The target was a DUF3783 domain-containing protein from unclassified Bacteroides.

Target sequence: MKEVLLYNLNNEKGKRIREVCASLSVSCRDITPADYLETIGALAGIVGYPRRHTPAGPAFGEEMMIFCDFNSDDIYNFLSRSKAAGIAPVHLKAALTPHNVQWNSLQIREELLKEHAAMNGGSAK

Starting nanobody (VHH), numbered sequentially along the chain: QVQLVESGGGLVQAGGSLRLSCAASESTLSIFAMGWFRQAPGPEREFVATIEISSGRTYYRNSVKGRFTISRDNAKNTVYLQMNNMKPEDTAVYYCAAQRFLPGFEESDFSYWGQGTQVTVSS

In silico complex, binder last:
Amino acid sequence: MKEVLLYNLNNEKGKRIREVCASLSVSCRDITPADYLETIGALAGIVGYPRRHTPAGPAFGEEMMIFCDFNSDDIYNFLSRSKAAGIAPVHLKAALTPHNVQWNSLQIREELLKEHAAMNGGSAK
Amino acid sequence: QVQLVESGGGLVQAGGSLRLSCAASESTLSIFAMGWFRQAPGPEREFVATIEISSGRTYYRNSVKGRFTISRDNAKNTVYLQMNNMKPEDTAVYYCAAQRFLPGFEESDFSYWGQGTQVTVSS
């Protein structure tokens, strides 16, 4: 099912984002450090990715969103609704793929940070 | 770093067809979406088409729907744009683009770009 995993958004901004999720009938939930070392597939409830009851991972400060079972239209609609509602962008965003479904939250964060830095440093736009 | 190499550009008569190819330097399975933008004389690259690598879902600019078809061959790490019934307004430099994590339909949504291939449609 379509779901948005939210990181470091247990606040007023996150409330606004959860309202957008509700308006689109999309599930959303907050992920805490207790779950950071589980695979994203386990957090999304995907068959073949059981929870392993890992220890908590280290906390981080960045806001992040992971879109589970979203296609390009779904993500476009979500981001457009968020922008229309005046919600400031969340800079770390990823769609769940067969490649990254086996990663944990810290691994996805690290790769998003690398890609975000490369775009800012290599491309003017 | 994903490197993208386009091929297949050239000159074609109005009503004719061309097929563009874009080969990726690494497995396309690590990429969420690949697609094509084009730039006619002027400042902006405009969206043409994208394909989600895993699902095969395709998205098109309205002006090319029914004439252009995007496809992928993941075994060859390659995406194709079949352009049929071409018109003079299709004349542009065509760029392959890729995004690993988050799809989009605008130039700023794509992190990796090819060098471009010229397509010219004569009347």

All structures and binding outcomes described here were computational predictions, not measurements.

Step 1 introduced F32R/Y59F into the starting design. In CDR1, F32 had rested against target A95 and T97, while Y59 in CDR2 had contacted target S72 and D73 and hydrogen-bonded to the S72 backbone. The variant ranked lower, and the starting design remained the incumbent. R32 only grazed the target, F59 lay against target Y76 without the hydrogen bond, and binder F101 lost part of its packing. Either the charge near a nonpolar patch or the missing hydroxyl could have been responsible.

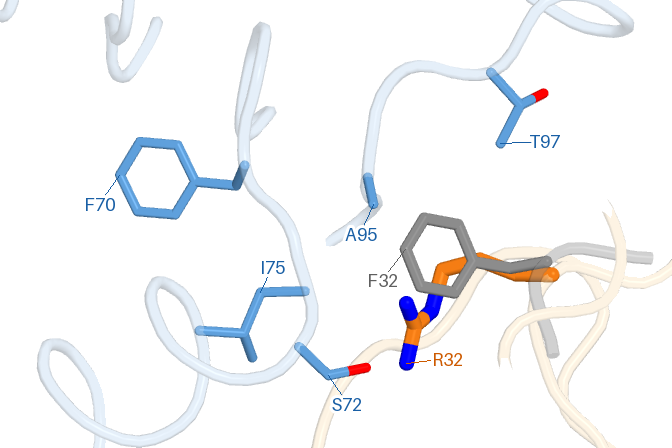
F32R beside target F70, S72, I75, A95 and T97, with the old side chain in gray, the new one in orange and target residues in blue. Each close-up shows one of several predicted models, with close polar atoms joined by dashes; some don't hold up in repeat predictions, and the text doesn't count them.

Step 2 tested R100F/S111G in CDR3. R100 had made only glancing contact with target E115, whereas S111 had hydrogen-bonded to E115 and lain against both it and target M119. Predicted affinity was far lower, and the pair was discarded. The variant could not be placed reliably on the target. Removing both a positive charge and a hydroxyl beside an acidic residue was a plausible cause, as was the added flexibility of glycine.

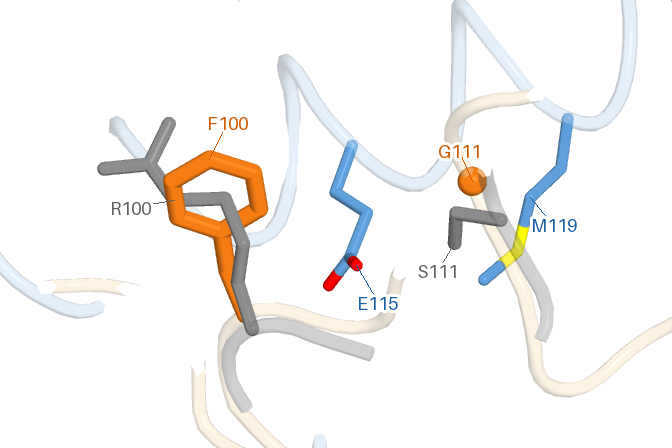
R100F/S111G near target E115 and M119.

Step 3 combined Q99K/P103R, also in CDR3. Q99 had brushed target E115, and P103 had sat against target S72 and I75. The variant underperformed the incumbent by a wide margin in silico and had no dependable binding mode. Replacing a compact, rigid proline with a long, charged side chain may have disturbed both the loop shape and its fit against I75, although a contribution from K99 could not be excluded.

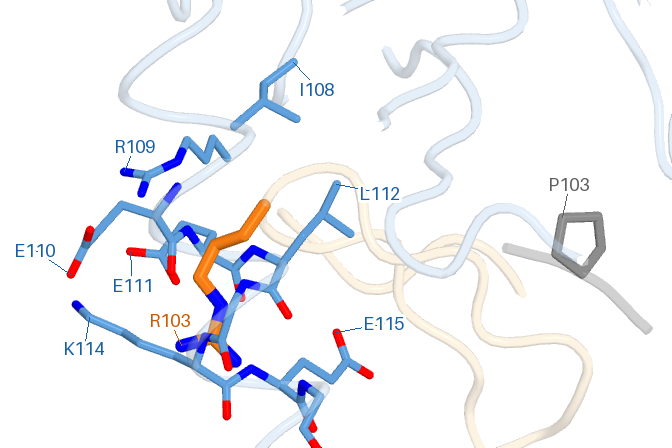
P103R, with the variant overlaid on the earlier design's pose and target residues I108 through H116 drawn.

Step 4 examined E52S/Q99K. Binder Q99 had scarcely reached target E115, but E52 in CDR2 had contacted target N71 and hydrogen-bonded to both the backbone and the side chain of target S72. The pair was predicted to be strongly deleterious and was not kept. No trustworthy complex emerged. Serine probably could not reproduce the carboxylate's hydrogen bonds, but Q99K, shared with step 3, remained an alternative explanation.

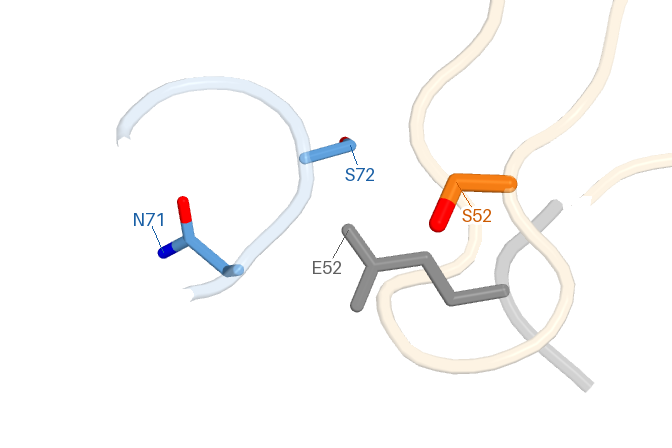
E52S beside target N71 and S72.

Step 5 made the single CDR3 substitution F101M. The phenylalanine had lain among target A94, W103, E111, L112 and E115, with its backbone hydrogen-bonded to that of target A95. The variant outperformed the starting design in silico and became the incumbent. M101 preserved the backbone bond and most of the packing, giving up E115 and reaching target N100, while binder P103 lost contact with target S72. A flexible, unbranched side chain may have fitted this largely hydrophobic pocket more easily than a rigid ring.

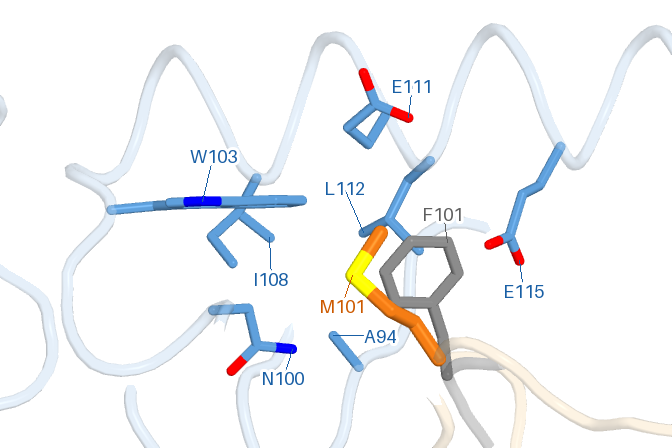
F101M among target A94, N100, W103, I108, E111, L112 and E115.

Step 6 added A33N at a CDR1 position that had made no consistent contact with the target. The substitution was predicted to be about neutral, and the F101M design stayed in place. N33 only skimmed target S72. Elsewhere, binder L29 gained contact with target H99 and binder M101 lost it with target A94. The new amide apparently found no firm partner.

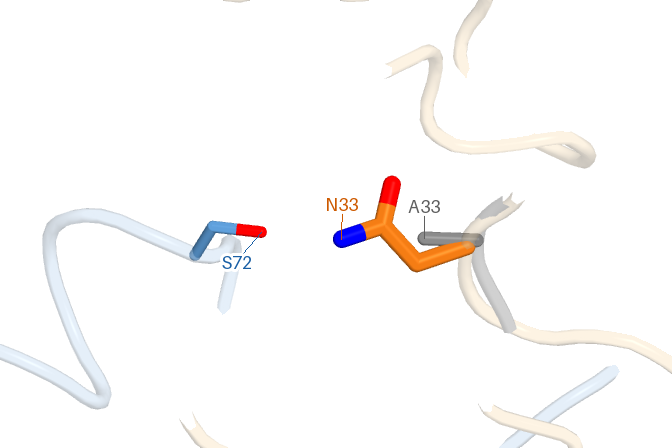
A33N near target S72.

Step 7 applied R57F in CDR2, where the arginine had leaned against target N71. Predicted affinity was lower, so arginine was retained. F57 still contacted N71, and the backbones of binder R100 and M101 even gained hydrogen bonds to target E115, so the contacts did not explain the result. A positive side chain may simply have been better suited to a polar surface that included the acidic target D73.

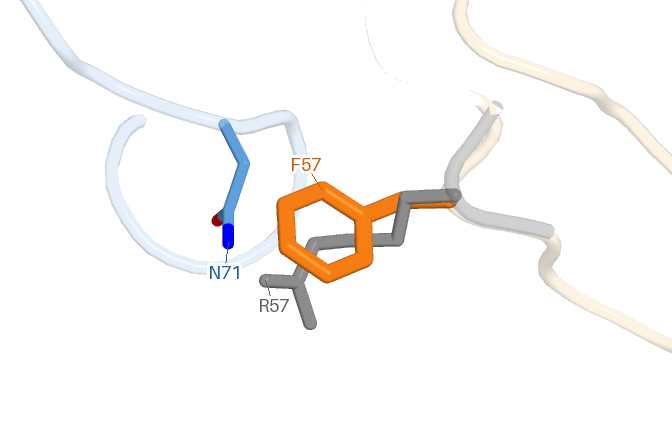
R57F beside target N71.

Step 8 introduced E52D/S111N. Binder E52 had contacted target N71 and hydrogen-bonded to target S72, while binder S111 had rested on target M119. The variant ranked higher and replaced the incumbent, carrying F101M with it. D52 kept the hydrogen bonds and also packed against S72, and N111 stayed on M119. In addition, binder F32 gained contact with N71 and S72, and binder Y59 formed a hydrogen bond to target D73. The shorter acid may have drawn the neighbouring loops closer to the target, although neither substitution was tested alone.

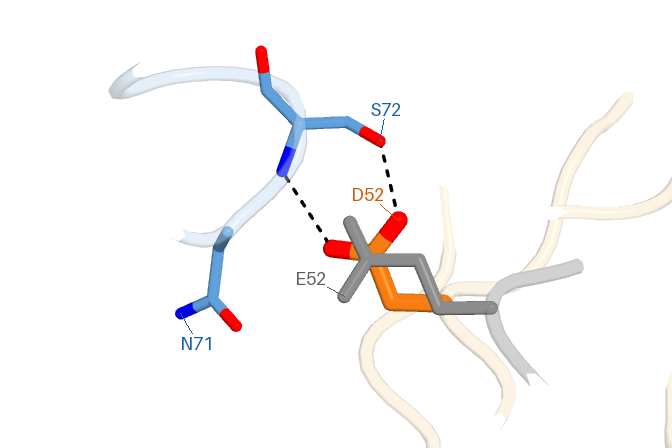
E52D beside target N71 and S72.

Step 9 tested L29K/Y112F. In the new incumbent, CDR1 residue L29 had lain on target P98 and shared a backbone hydrogen bond with target H99, and CDR3 residue Y112 had hydrogen-bonded to target E115. The pair ranked far lower and was dropped. K29 kept the backbone bond but left P98, while F112 had no lasting contact with the target. Binder D52 and M101 also lost their packing against target N71 and I108, respectively. The cost probably came from losing the leucine's nonpolar contact, the tyrosine's hydroxyl, or both.

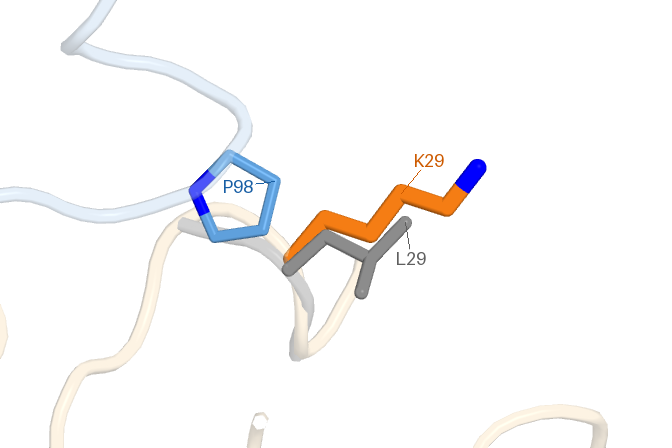
L29K near target P98.

In step 10, the substitutions were D52T/P103R. Binder D52 had contacted target N71 and hydrogen-bonded to target S72, and binder P103 had nestled among target F67, I75, K93, A94 and A95. Predicted affinity was much lower, leaving the incumbent unchanged. The model gave no reliable placement. Threonine lacked the carboxylate, and arginine seemed ill suited to the mostly nonpolar site around the proline, so either could have caused the decline.

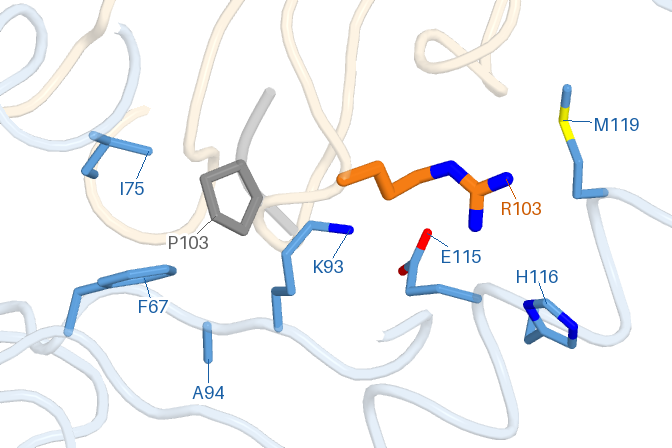
P103R with target F67, I75, K93, A94, E115, H116 and M119.

Step 11 altered CDR1 with L29I/F32W. L29 had engaged target P98 and the backbone of target H99, while F32 had packed among target F70, N71, S72, I75 and A95. The variant markedly underperformed in silico and was set aside. I29 still touched P98 but lost the backbone bond. W32 remained well packed and hydrogen-bonded to S72, yet binder D52 lost contact with N71 and binder Y59 lost a hydrogen bond to target D73. Branching near the backbone at position 29, or crowding by the larger ring, may have displaced useful interactions.

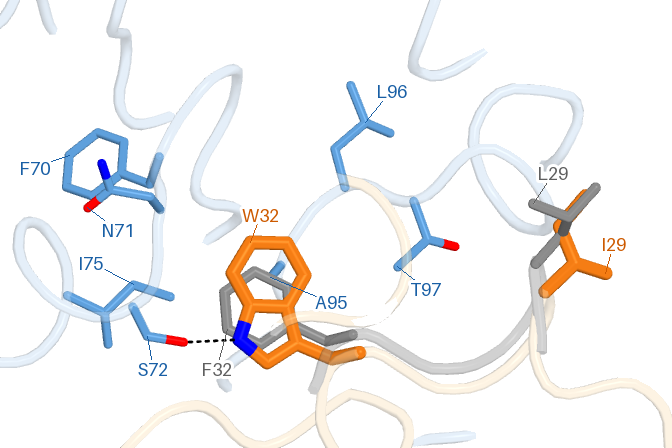
L29I/F32W with target F70, N71, S72, I75, A95, L96 and T97.

Step 12 combined S54N/G104D. S54 in CDR2 had contacted target P98, and G104 in CDR3 had lain just within reach of target I75 and L79. The combination was predicted to be highly deleterious and was not adopted. With no well-defined complex, the cause was uncertain. Aspartate may have brought a charge against hydrophobic residues or restricted a turn that needed glycine, and asparagine may have been too large beside P98.

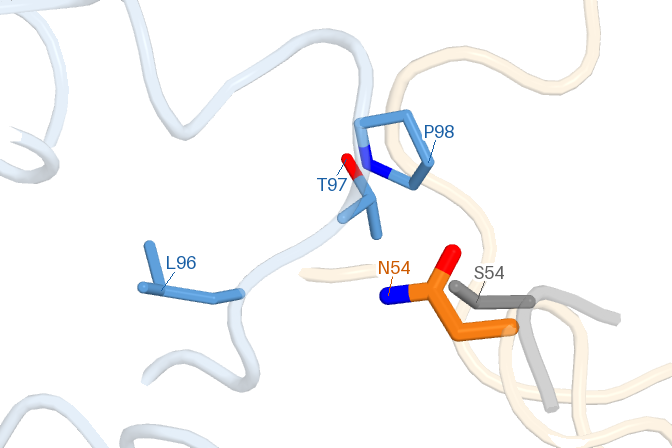
S54N, with the variant overlaid on the earlier design's pose, beside target L96, T97 and P98.

Step 13 made L102V/F110Y in CDR3. In the incumbent, L102 had touched target M119, whereas F110 had no persistent partner on the target. Predicted affinity was higher, and both substitutions were carried forward. V102 lay against target E115, Y110 still made no regular contact, and binder F105 gained contact with target S80. The smaller valine may have let the loop settle differently, but an indirect effect of the tyrosine was also possible.

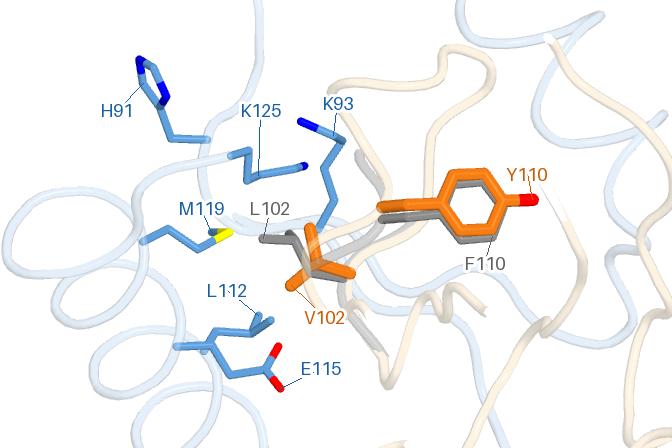
L102V/F110Y with target H91, K93, L112, E115, M119 and K125.

Step 14 tested L29A alone. The binder's leucine had covered target P98 and H99 while its backbone hydrogen-bonded to that of H99. The variant ranked far below the incumbent and was rejected. A29 hardly reached H99, and the backbone bond was gone. More distant losses included a salt bridge between binder R57 and target D73, although binder M101 and F105 gained some packing. Together with steps 9 and 11, this suggested that the size and shape of leucine anchored CDR1 and helped to orient the whole binder.

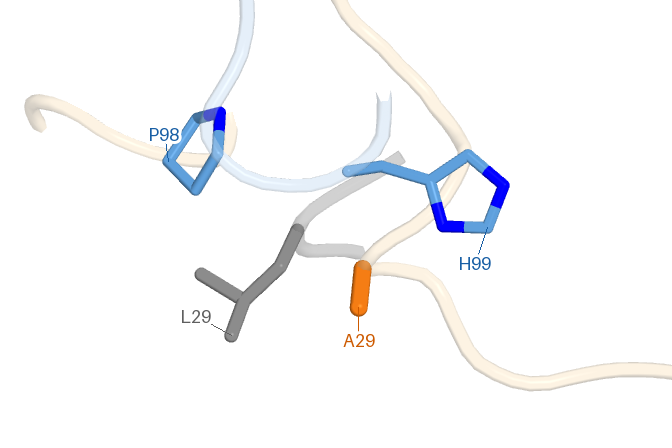
L29A beside target P98 and H99.

Step 15 introduced S55G in CDR2, where the serine had hydrogen-bonded to target N71. This single substitution was predicted to be severely deleterious, and serine was kept. The variant had no clear bound arrangement. Loss of the hydroxyl probably removed the bond to N71, and glycine may also have loosened the loop that presented binder D52, R57 and Y59.

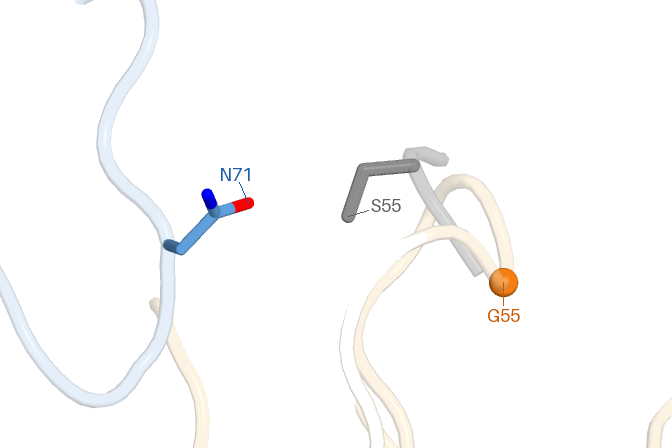
S55G, with the variant overlaid on the earlier design's pose, near target N71.

Step 16 examined R57K/R100M. Binder R57 had contacted target N71 and formed a salt bridge with target D73, while binder R100 had formed salt bridges with target E111 and E115. The variant greatly underperformed the incumbent in silico, and its contacts could not be assigned with confidence. Methionine could not pair with the glutamates, which offered the simplest explanation. Lysine preserved the charge at position 57, but its shorter reach may also have contributed.

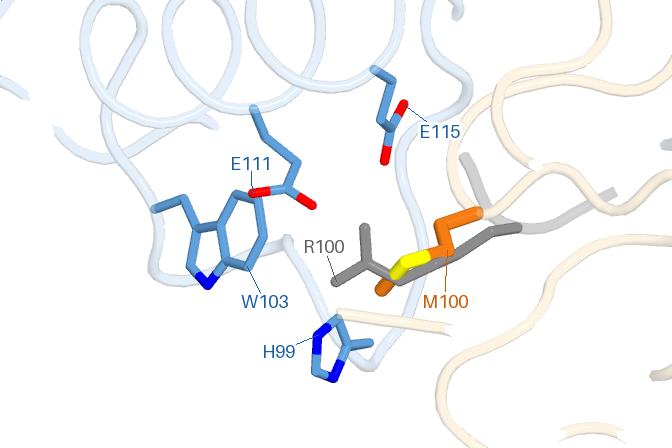
R100M with target H99, W103, E111 and E115.

The best design overall was the one from step 13, which carried E52D/F101M/L102V/F110Y/S111N. It ranked far higher than the starting design, and its interface was predicted with confidence.

Final sequence: QVQLVESGGGLVQAGGSLRLSCAASESTLSIFAMGWFRQAPGPEREFVATIDISSGRTYYRNSVKGRFTISRDNAKNTVYLQMNNMKPEDTAVYYCAAQRMVPGFEESDYNYWGQGTQVTVSS

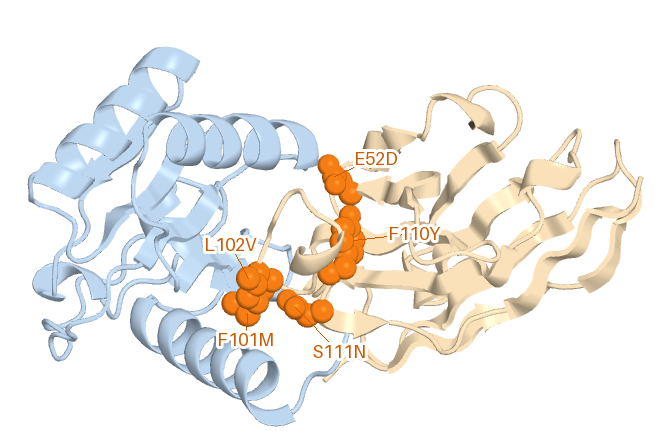
The whole final complex, with the target in pale blue, the binder in pale orange and the side chains that differ from the start as orange spheres.

Overall, the predictions favored a hydrophobic CDR3 core flanked by specific polar contacts. Methionine was preferred to phenylalanine at binder position 101, where it lay among target W103, I108, E111 and L112 and bonded to the backbone of target A95. Binder P103 occupied the site around target F67 and I75, and binder F105 covered target Y76, L79 and S80. Near target E111, E115 and M119, the favored design offered a positive charge at R100, a hydroxyl at Y112 and modestly sized side chains at V102 and N111.

At target N71, S72 and D73, the predictions favored a polar CDR2, with a short acid at 52, serine at 55, arginine at 57 and tyrosine at 59. In CDR1, they favored leucine at 29 against target P98 and H99, and phenylalanine at 32 against target I75 and A95. The preferences at binder positions 29, 55, 57 and 101 were supported by single substitutions, while the others rested on paired changes or modelled contacts alone. On that evidence, the changes to avoid were trimming L29, replacing interface serines with glycine, removing the charges at 52, 57 or 100, enlarging the ring at 32, and placing charged side chains at 32, 103 or 104.